The target is TonB from Alteromonadales.

Target sequence: MRRILFLTSALALSACNSTSVVQDSGIQPIDFVGDKNALEKMWIVSKNDYPIYPTDAARRGISGCVDFSFVIDSEGKAQNIQVIKAIPDSTFISSATKSLKKFRWQPTKSNDERQPAITTLQLDFSTTPVMKVAECIAGDA

Starting binder: QPELSEEELEALNERFQAIVERNEENAEEAAAQIERLLEGYPGVEIAYMRSFDRGEWLPVPYNRPPEEQQ

Here is the predicted structure of the unmutated complex.
């Protein structure tokens, strides 16, 4: 923070005021994949949103999950969303992606700088309050 | 009677999540409020979603399959 960022952050005129999309690219995201406790020291979920359970999947009793990799940007929004696991097939991808795009994070007191973060999030879909699909039971470490 | 449209299910889901959110420490009360809400939606049933492996299962609405609507 002390050296290079002050010298190279030149260019987003009105963005100094808060809508600094380009400003985020001056700060490299920190990789928190596999370290949810470290992520929670910097960002906490402030809004969840769950889209509609896909009607065809519900009718057929199909459960599953979608796991994403993405960046929490300085505004607390998910960017660069990548599907890293989808079970079964693409059944839940659209609904899960719509939900993830509506998630919001707030920085903690330890993160006044709104440091961008790389992380993962798995969304589970089940017709019962128990996940029985083996590929979706992978532990959250 | 007729299935809820996708837009109607989204609106109902927002009400589900509002009930869950205001009853974060009382799952029995959240369930009771959702059951009361569903009295107006006889063709709608509950499925479950969660956002993290450590998160609680959250109820979400879906249209009952035709064979199970009676």

None of these binders has been made or tested; every structure and binding effect is a computed prediction.

Problem: Is the starting binder, our first template, predicted to improve on mutating aspartate 53 to glutamate?

Solution: It appears not; little changes. Asp53, in a loop, has no lasting contact with TonB, while the longer glutamate reaches TonB's Leu121. The binder's Glu3 meanwhile loses its salt bridge to TonB's Arg59, so gains and losses may cancel. The template stays.

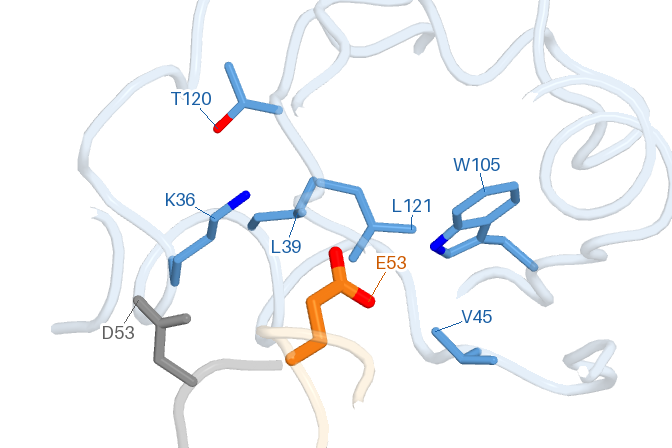
Aspartate 53 to glutamate near TonB's Leu121, with the old binder overlaid on the new pose (old side chain gray, new orange, target blue). Here and below, any dashes link polar atoms that lie close in one sampled model; the text follows the consensus of the predictions, so the two can differ.

Problem: Does the tyrosine 48 to threonine variant gain or lose predicted affinity?

Solution: It loses a great deal. Tyr48, on the binder's first strand, pairs its backbone with TonB's Ser126 and lays its ring against Thr127, Thr128 and Pro129. With threonine, no reliable complex emerges, probably because the short side chain cannot cover that surface.

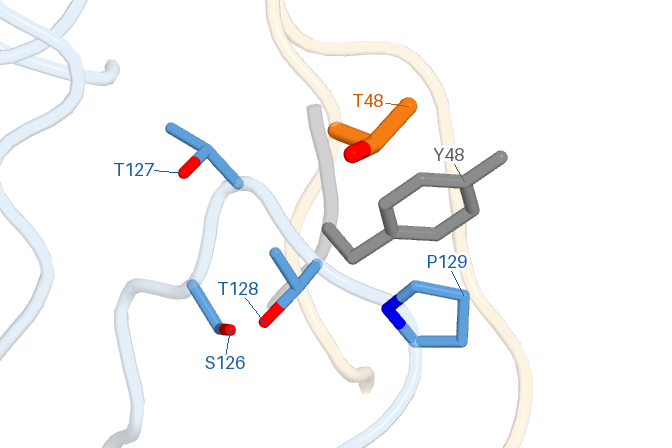
Tyrosine 48 to threonine, with TonB's Ser126 to Pro129.

Problem: Is the variant with alanine 47 to leucine and arginine 54 to alanine a predicted improvement?

Solution: No, it's on par, and is not kept. Leu47 retains alanine's contact with TonB's Tyr53 and adds Ala58 and Thr127, but the binder's Val60 slips off that tyrosine, perhaps offsetting the gain. Loop position 54 holds no contact either way.

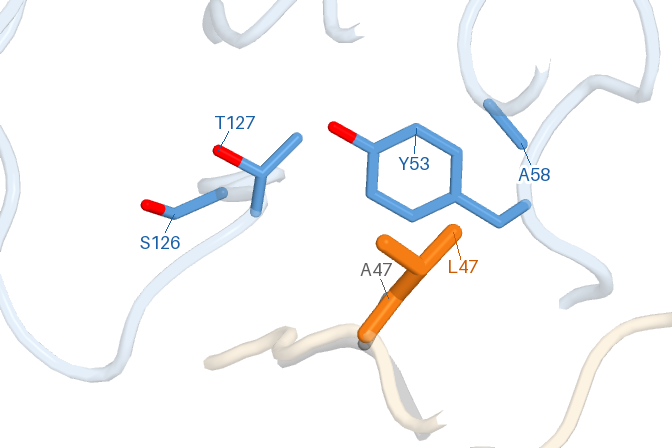
Alanine 47 to leucine, with TonB's Tyr53, Ala58 and Thr127.

Problem: What do isoleucine 46 to tyrosine and leucine 58 to isoleucine do to predicted affinity?

Solution: They raise it greatly, and this variant becomes the template. The local contacts don't explain why: position 46 loses a faint touch on TonB's Thr127, and position 58, on the second strand, rests against TonB's Tyr50 as before. The backbones of the binder's Asn63 and Arg64 now hydrogen-bond to TonB's Arg59, suggesting a better-seated binder, though neither mutation can be credited alone.

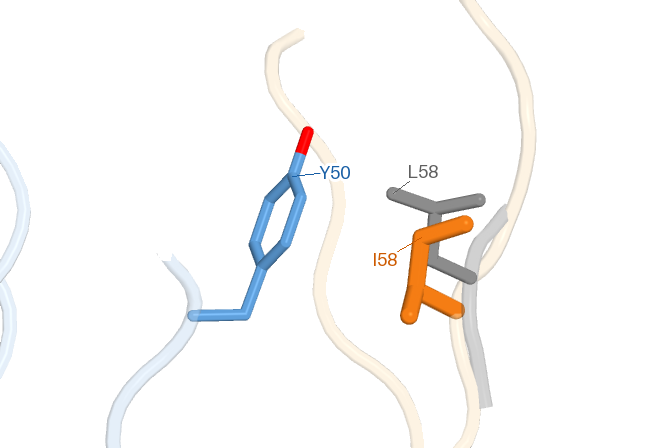
Leucine 58 to isoleucine, with TonB's Tyr50.

Problem: True or false: tyrosine 48 to aspartate is predicted to favor binding.

Solution: False; it strongly disfavors it. The ring that covers TonB's Thr127 to Pro129 is gone, and the binder finds no convincing placement. A short, charged side chain is probably a poor substitute, since it covers little and is costly to pull out of water.

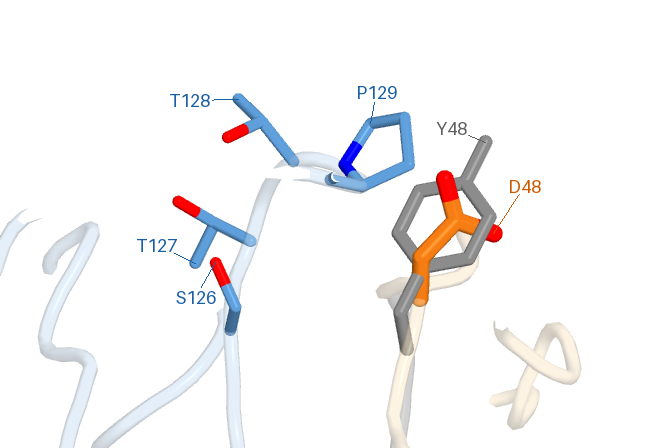
Tyrosine 48 to aspartate, overlaid on the earlier pose, with TonB's Ser126 to Pro129.

Problem: Is the variant with asparagine 13 to tryptophan and proline 65 to tryptophan worth pursuing?

Solution: No, it is predicted to bind far worse. Asn13, on the first helix, hydrogen-bonds to the backbone of TonB's Tyr50, and Pro65 leans on TonB's Arg59. Neither tryptophan finds a lasting partner, and the binder shifts, losing salt bridges to TonB's Arg59 and Lys98. The rings may simply be too bulky.

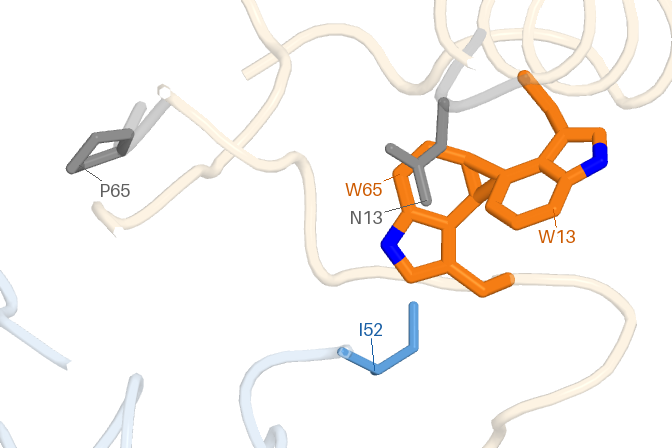
Asparagine 13 and proline 65 to tryptophan, with the old binder overlaid on the new pose and TonB's Ile52 drawn.

Problem: Is predicted binding improved by tyrosine 48 to leucine and phenylalanine 52 to lysine?

Solution: It appears not; binding worsens. Leu48 keeps the backbone pairing but loses TonB's Thr127. Lys52 stays paired with TonB's Gln122, trading the ring's packing against Asp124 and Ala138 for hydrogen bonds to the backbone of Cys136 through Ala138. Lost aromatic surface at either position could be responsible.

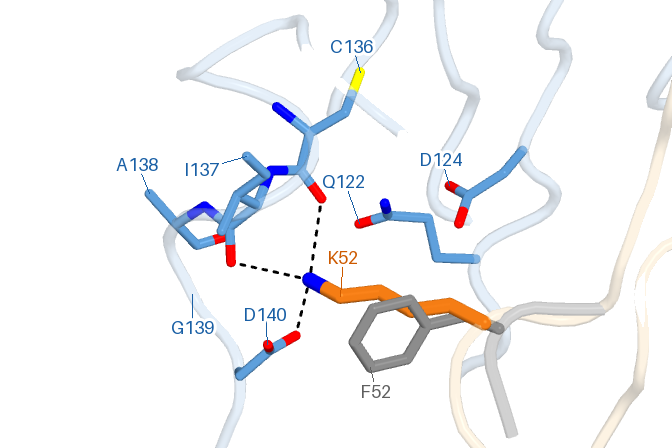
Phenylalanine 52 to lysine, with TonB's Gln122, Asp124 and Cys136 to Asp140.

Problem: Does the variant with alanine 47 to glycine and arginine 54 to asparagine gain or lose predicted affinity?

Solution: It loses heavily. Without alanine's methyl group, position 47 only grazes TonB's Tyr53, and glycine may also loosen the strand. Position 54 gives up a faint contact with TonB's Asn48, and neighboring Asp53 loses a salt bridge to TonB's Lys36, so either mutation may contribute.

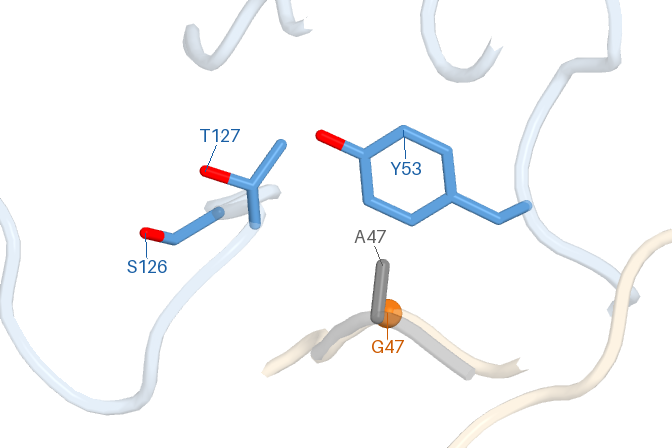
Alanine 47 to glycine, with TonB's Tyr53, Ser126 and Thr127.

Problem: Is methionine 49 to valine a predicted improvement over the template?

Solution: Yes, and it becomes the new template. Both side chains touch TonB's Tyr50, Pro51 and Phe125, while on the helix Glu10 and Asn13 replace Leu9 against TonB's Ile52. Valine is less flexible and favors strands, so it plausibly makes the same contacts at lower cost.

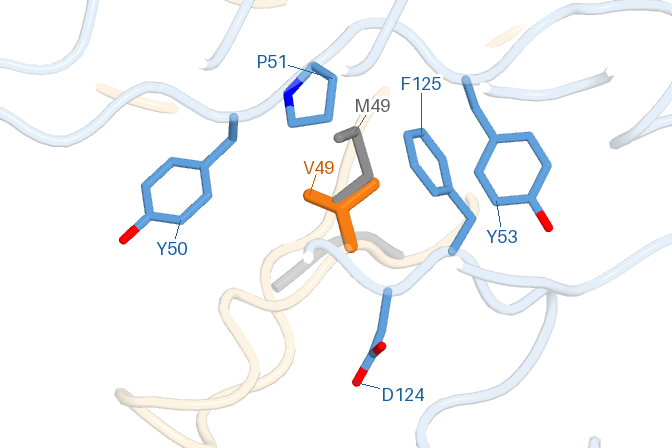
Methionine 49 to valine, with TonB's Tyr50, Pro51 and Phe125.

Problem: What do tyrosine 48 to histidine and tryptophan 57 to glutamine do to predicted affinity?

Solution: They lower it sharply. His48 loses the backbone pairing and just brushes TonB's Thr127 and Thr128. Trp57 spreads from its loop across TonB's Asp124, Ser126 and Pro129 to Met131, hydrogen-bonding to the Pro129 backbone; glutamine keeps none of this. The smaller, more polar pair likely leaves this patch uncovered.

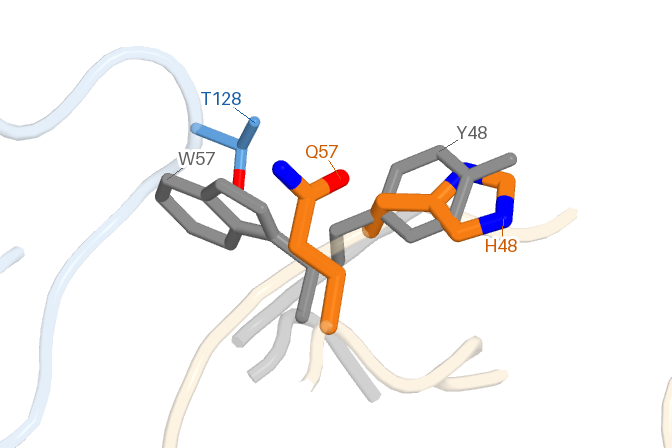
Tyrosine 48 to histidine and tryptophan 57 to glutamine, with the old binder overlaid on the new pose and TonB's Thr128 drawn.

Problem: True or false: glutamate 3 to tyrosine with alanine 47 to arginine is predicted to favor binding.

Solution: False; the pair disfavors it. Arg47 adds contacts with TonB's Ala58 and Thr127, including a hydrogen bond to the Ala58 backbone. But neutral Tyr3 cannot keep the salt bridge to TonB's Arg59, and the binder's Arg64 also releases that residue. Those losses may outweigh the additions.

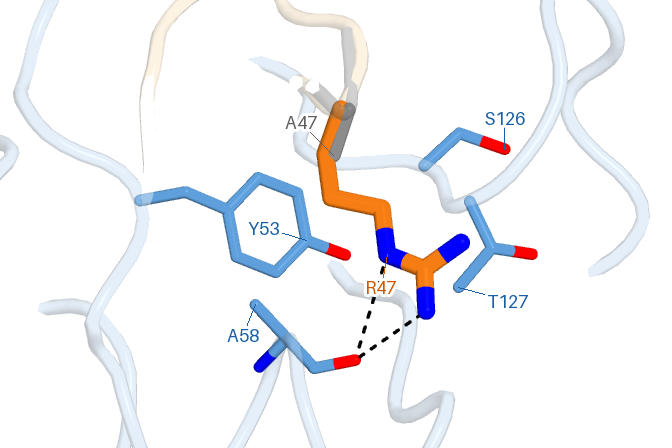
Alanine 47 to arginine, with TonB's Tyr53, Ala58 and Thr127.

Problem: Is the variant with asparagine 13 to methionine and glutamine 17 to isoleucine worth pursuing?

Solution: No, it is expected to bind worse. Both original helix residues hydrogen-bond to the backbone of TonB's Tyr50. Their nonpolar replacements touch that tyrosine but cannot make these bonds, and position 13 also leaves TonB's Ile52. This stretch of backbone seems to prefer polar partners.

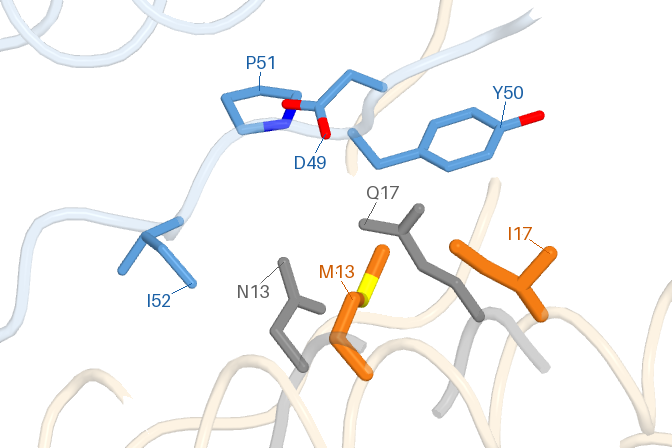
Asparagine 13 to methionine and glutamine 17 to isoleucine, with TonB's Asp49 to Ile52.

Problem: Is predicted binding improved by arginine 50 to leucine and glutamine 69 to arginine?

Solution: It appears not; it holds about level, so the template stays. Leu50 gives up the salt bridge to TonB's Asp124 but keeps the backbone pairing and packing there, and also reaches TonB's Lys132. Position 69, in the tail, loses only a glancing contact with TonB's Arg59. Packing may matter more than positive charge at position 50.

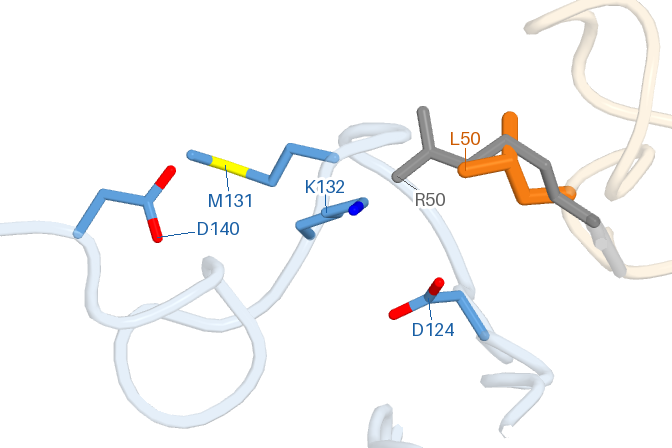
Arginine 50 to leucine, with TonB's Asp124 and Lys132.

Problem: Does the glutamate 3 to tryptophan variant gain or lose predicted affinity?

Solution: It loses affinity. The salt bridge from this N-terminal loop to TonB's Arg59 disappears, and tryptophan settles on nothing in its place. The binder's Asn63 and Arg64 lose their hydrogen bonds to Arg59 too, suggesting that the acid helps position it for its other partners.

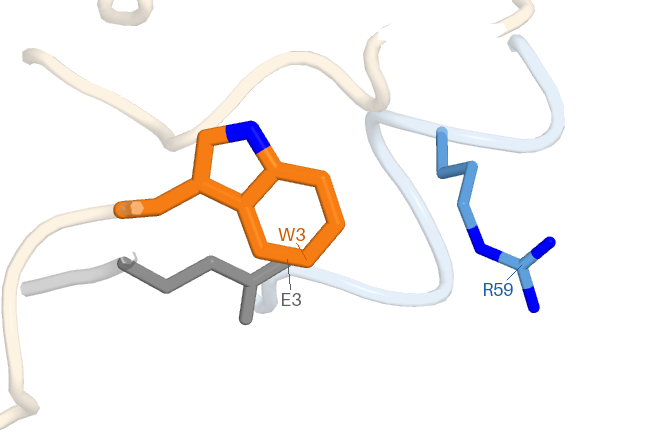
Glutamate 3 to tryptophan, with TonB's Arg59.

Problem: Is arginine 50 to glutamate a predicted improvement over the template?

Solution: No, it's a step backward. The backbone pairing survives, but a negative charge now sits beside TonB's Asp124, and the binder's Tyr48, Val49 and Phe52 shed some packing. A new salt bridge to TonB's Lys132 apparently fails to offset the repulsion.

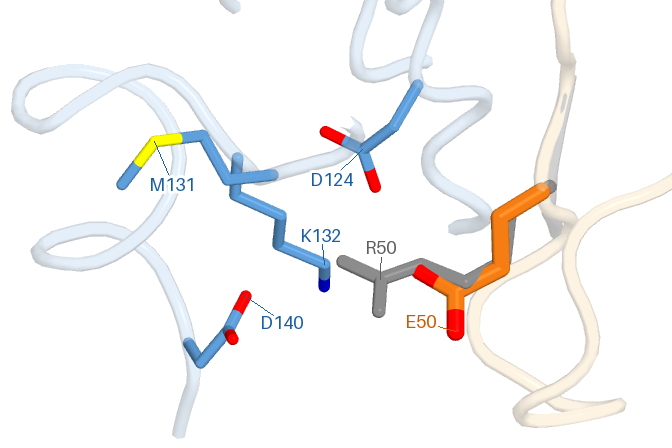
Arginine 50 to glutamate, with TonB's Asp124 and Lys132.

Problem: What do glutamate 3 to aspartate and arginine 50 to glycine do to predicted affinity?

Solution: They lower it substantially. Asp3 preserves the salt bridge to TonB's Arg59, whereas Gly50 retains only the backbone pairing with TonB's Asp124, and the binder's Phe52 comes unpaired from TonB's Gln122. A flexible glycine within the strand is the likelier cause, though it is not tried alone.

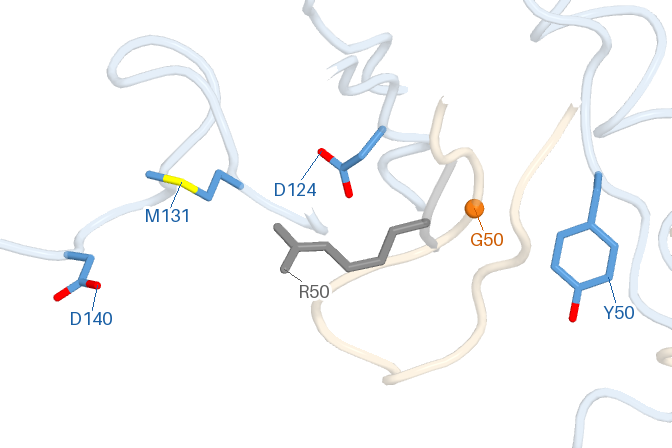
Arginine 50 to glycine, with TonB's Tyr50, Asp124 and Met131.

Problem: True or false: serine 51 to isoleucine with valine 60 to alanine is predicted to favor binding.

Solution: True, and both mutations are kept. Ser51 only skims TonB's Leu121 to Leu123, whereas isoleucine nestles among TonB's Asn48, Tyr50, Phe103, Leu121 and Leu123. Ala60 gives up most of valine's contact with TonB's Tyr53. Filling the largely hydrophobic pocket probably drives the gain, although the mutations arrive together.

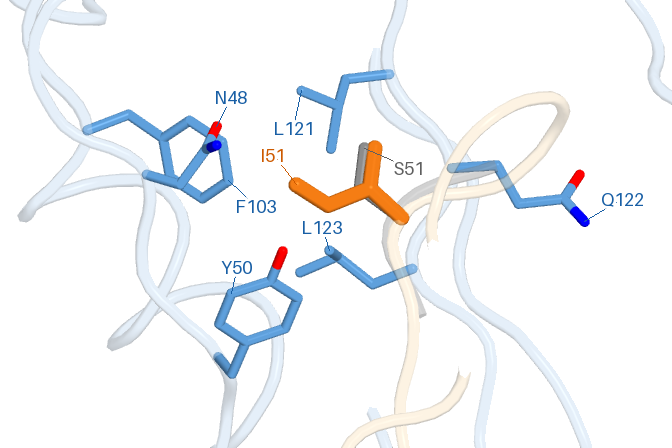
Serine 51 to isoleucine, with TonB's Asn48, Tyr50, Phe103, Leu121 and Leu123.

This variant is the best overall, with a confidently modelled interface and far better predicted binding than the start. It carries Tyr46, Val49, Ile51, Ile58 and Ala60.

Final binder: QPELSEEELEALNERFQAIVERNEENAEEAAAQIERLLEGYPGVEYAYVRIFDRGEWIPAPYNRPPEEQQ

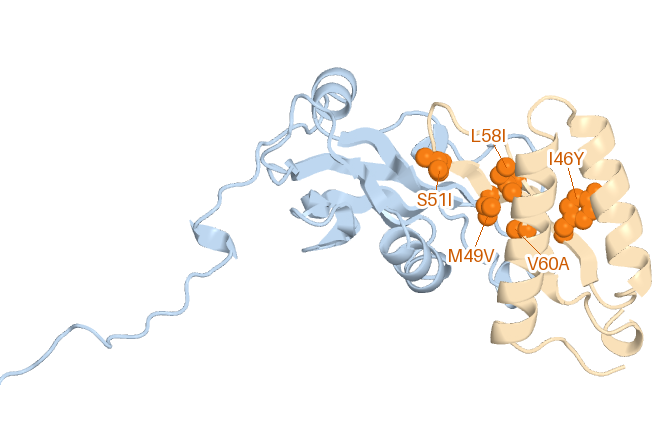
The final complex, with TonB pale blue, the binder pale orange and the side chains that differ from the start as orange spheres.

The predictions favor a binder whose positions 48, 50 and 52 pair backbone to backbone with TonB's Ser126, Asp124 and Gln122. Along that strand they favor tyrosine at 48, valine at 49 and isoleucine at 51, with Phe52 and Trp57 supplying aromatic cover and Ile58 resting on TonB's Tyr50. Position 50 accepts arginine or leucine, and position 47 alanine or leucine. Around this core, they favor hydrogen-bonding amides at 13 and 17 for the backbone of TonB's Tyr50, and an acid at 3 for its Arg59.

They disfavor short polar residues at 48 and a negative charge beside TonB's Asp124. Variants with glycine in the first strand, or with bulky aromatics at 3, 13 or 65, also fare worse, though most of those carry a second mutation.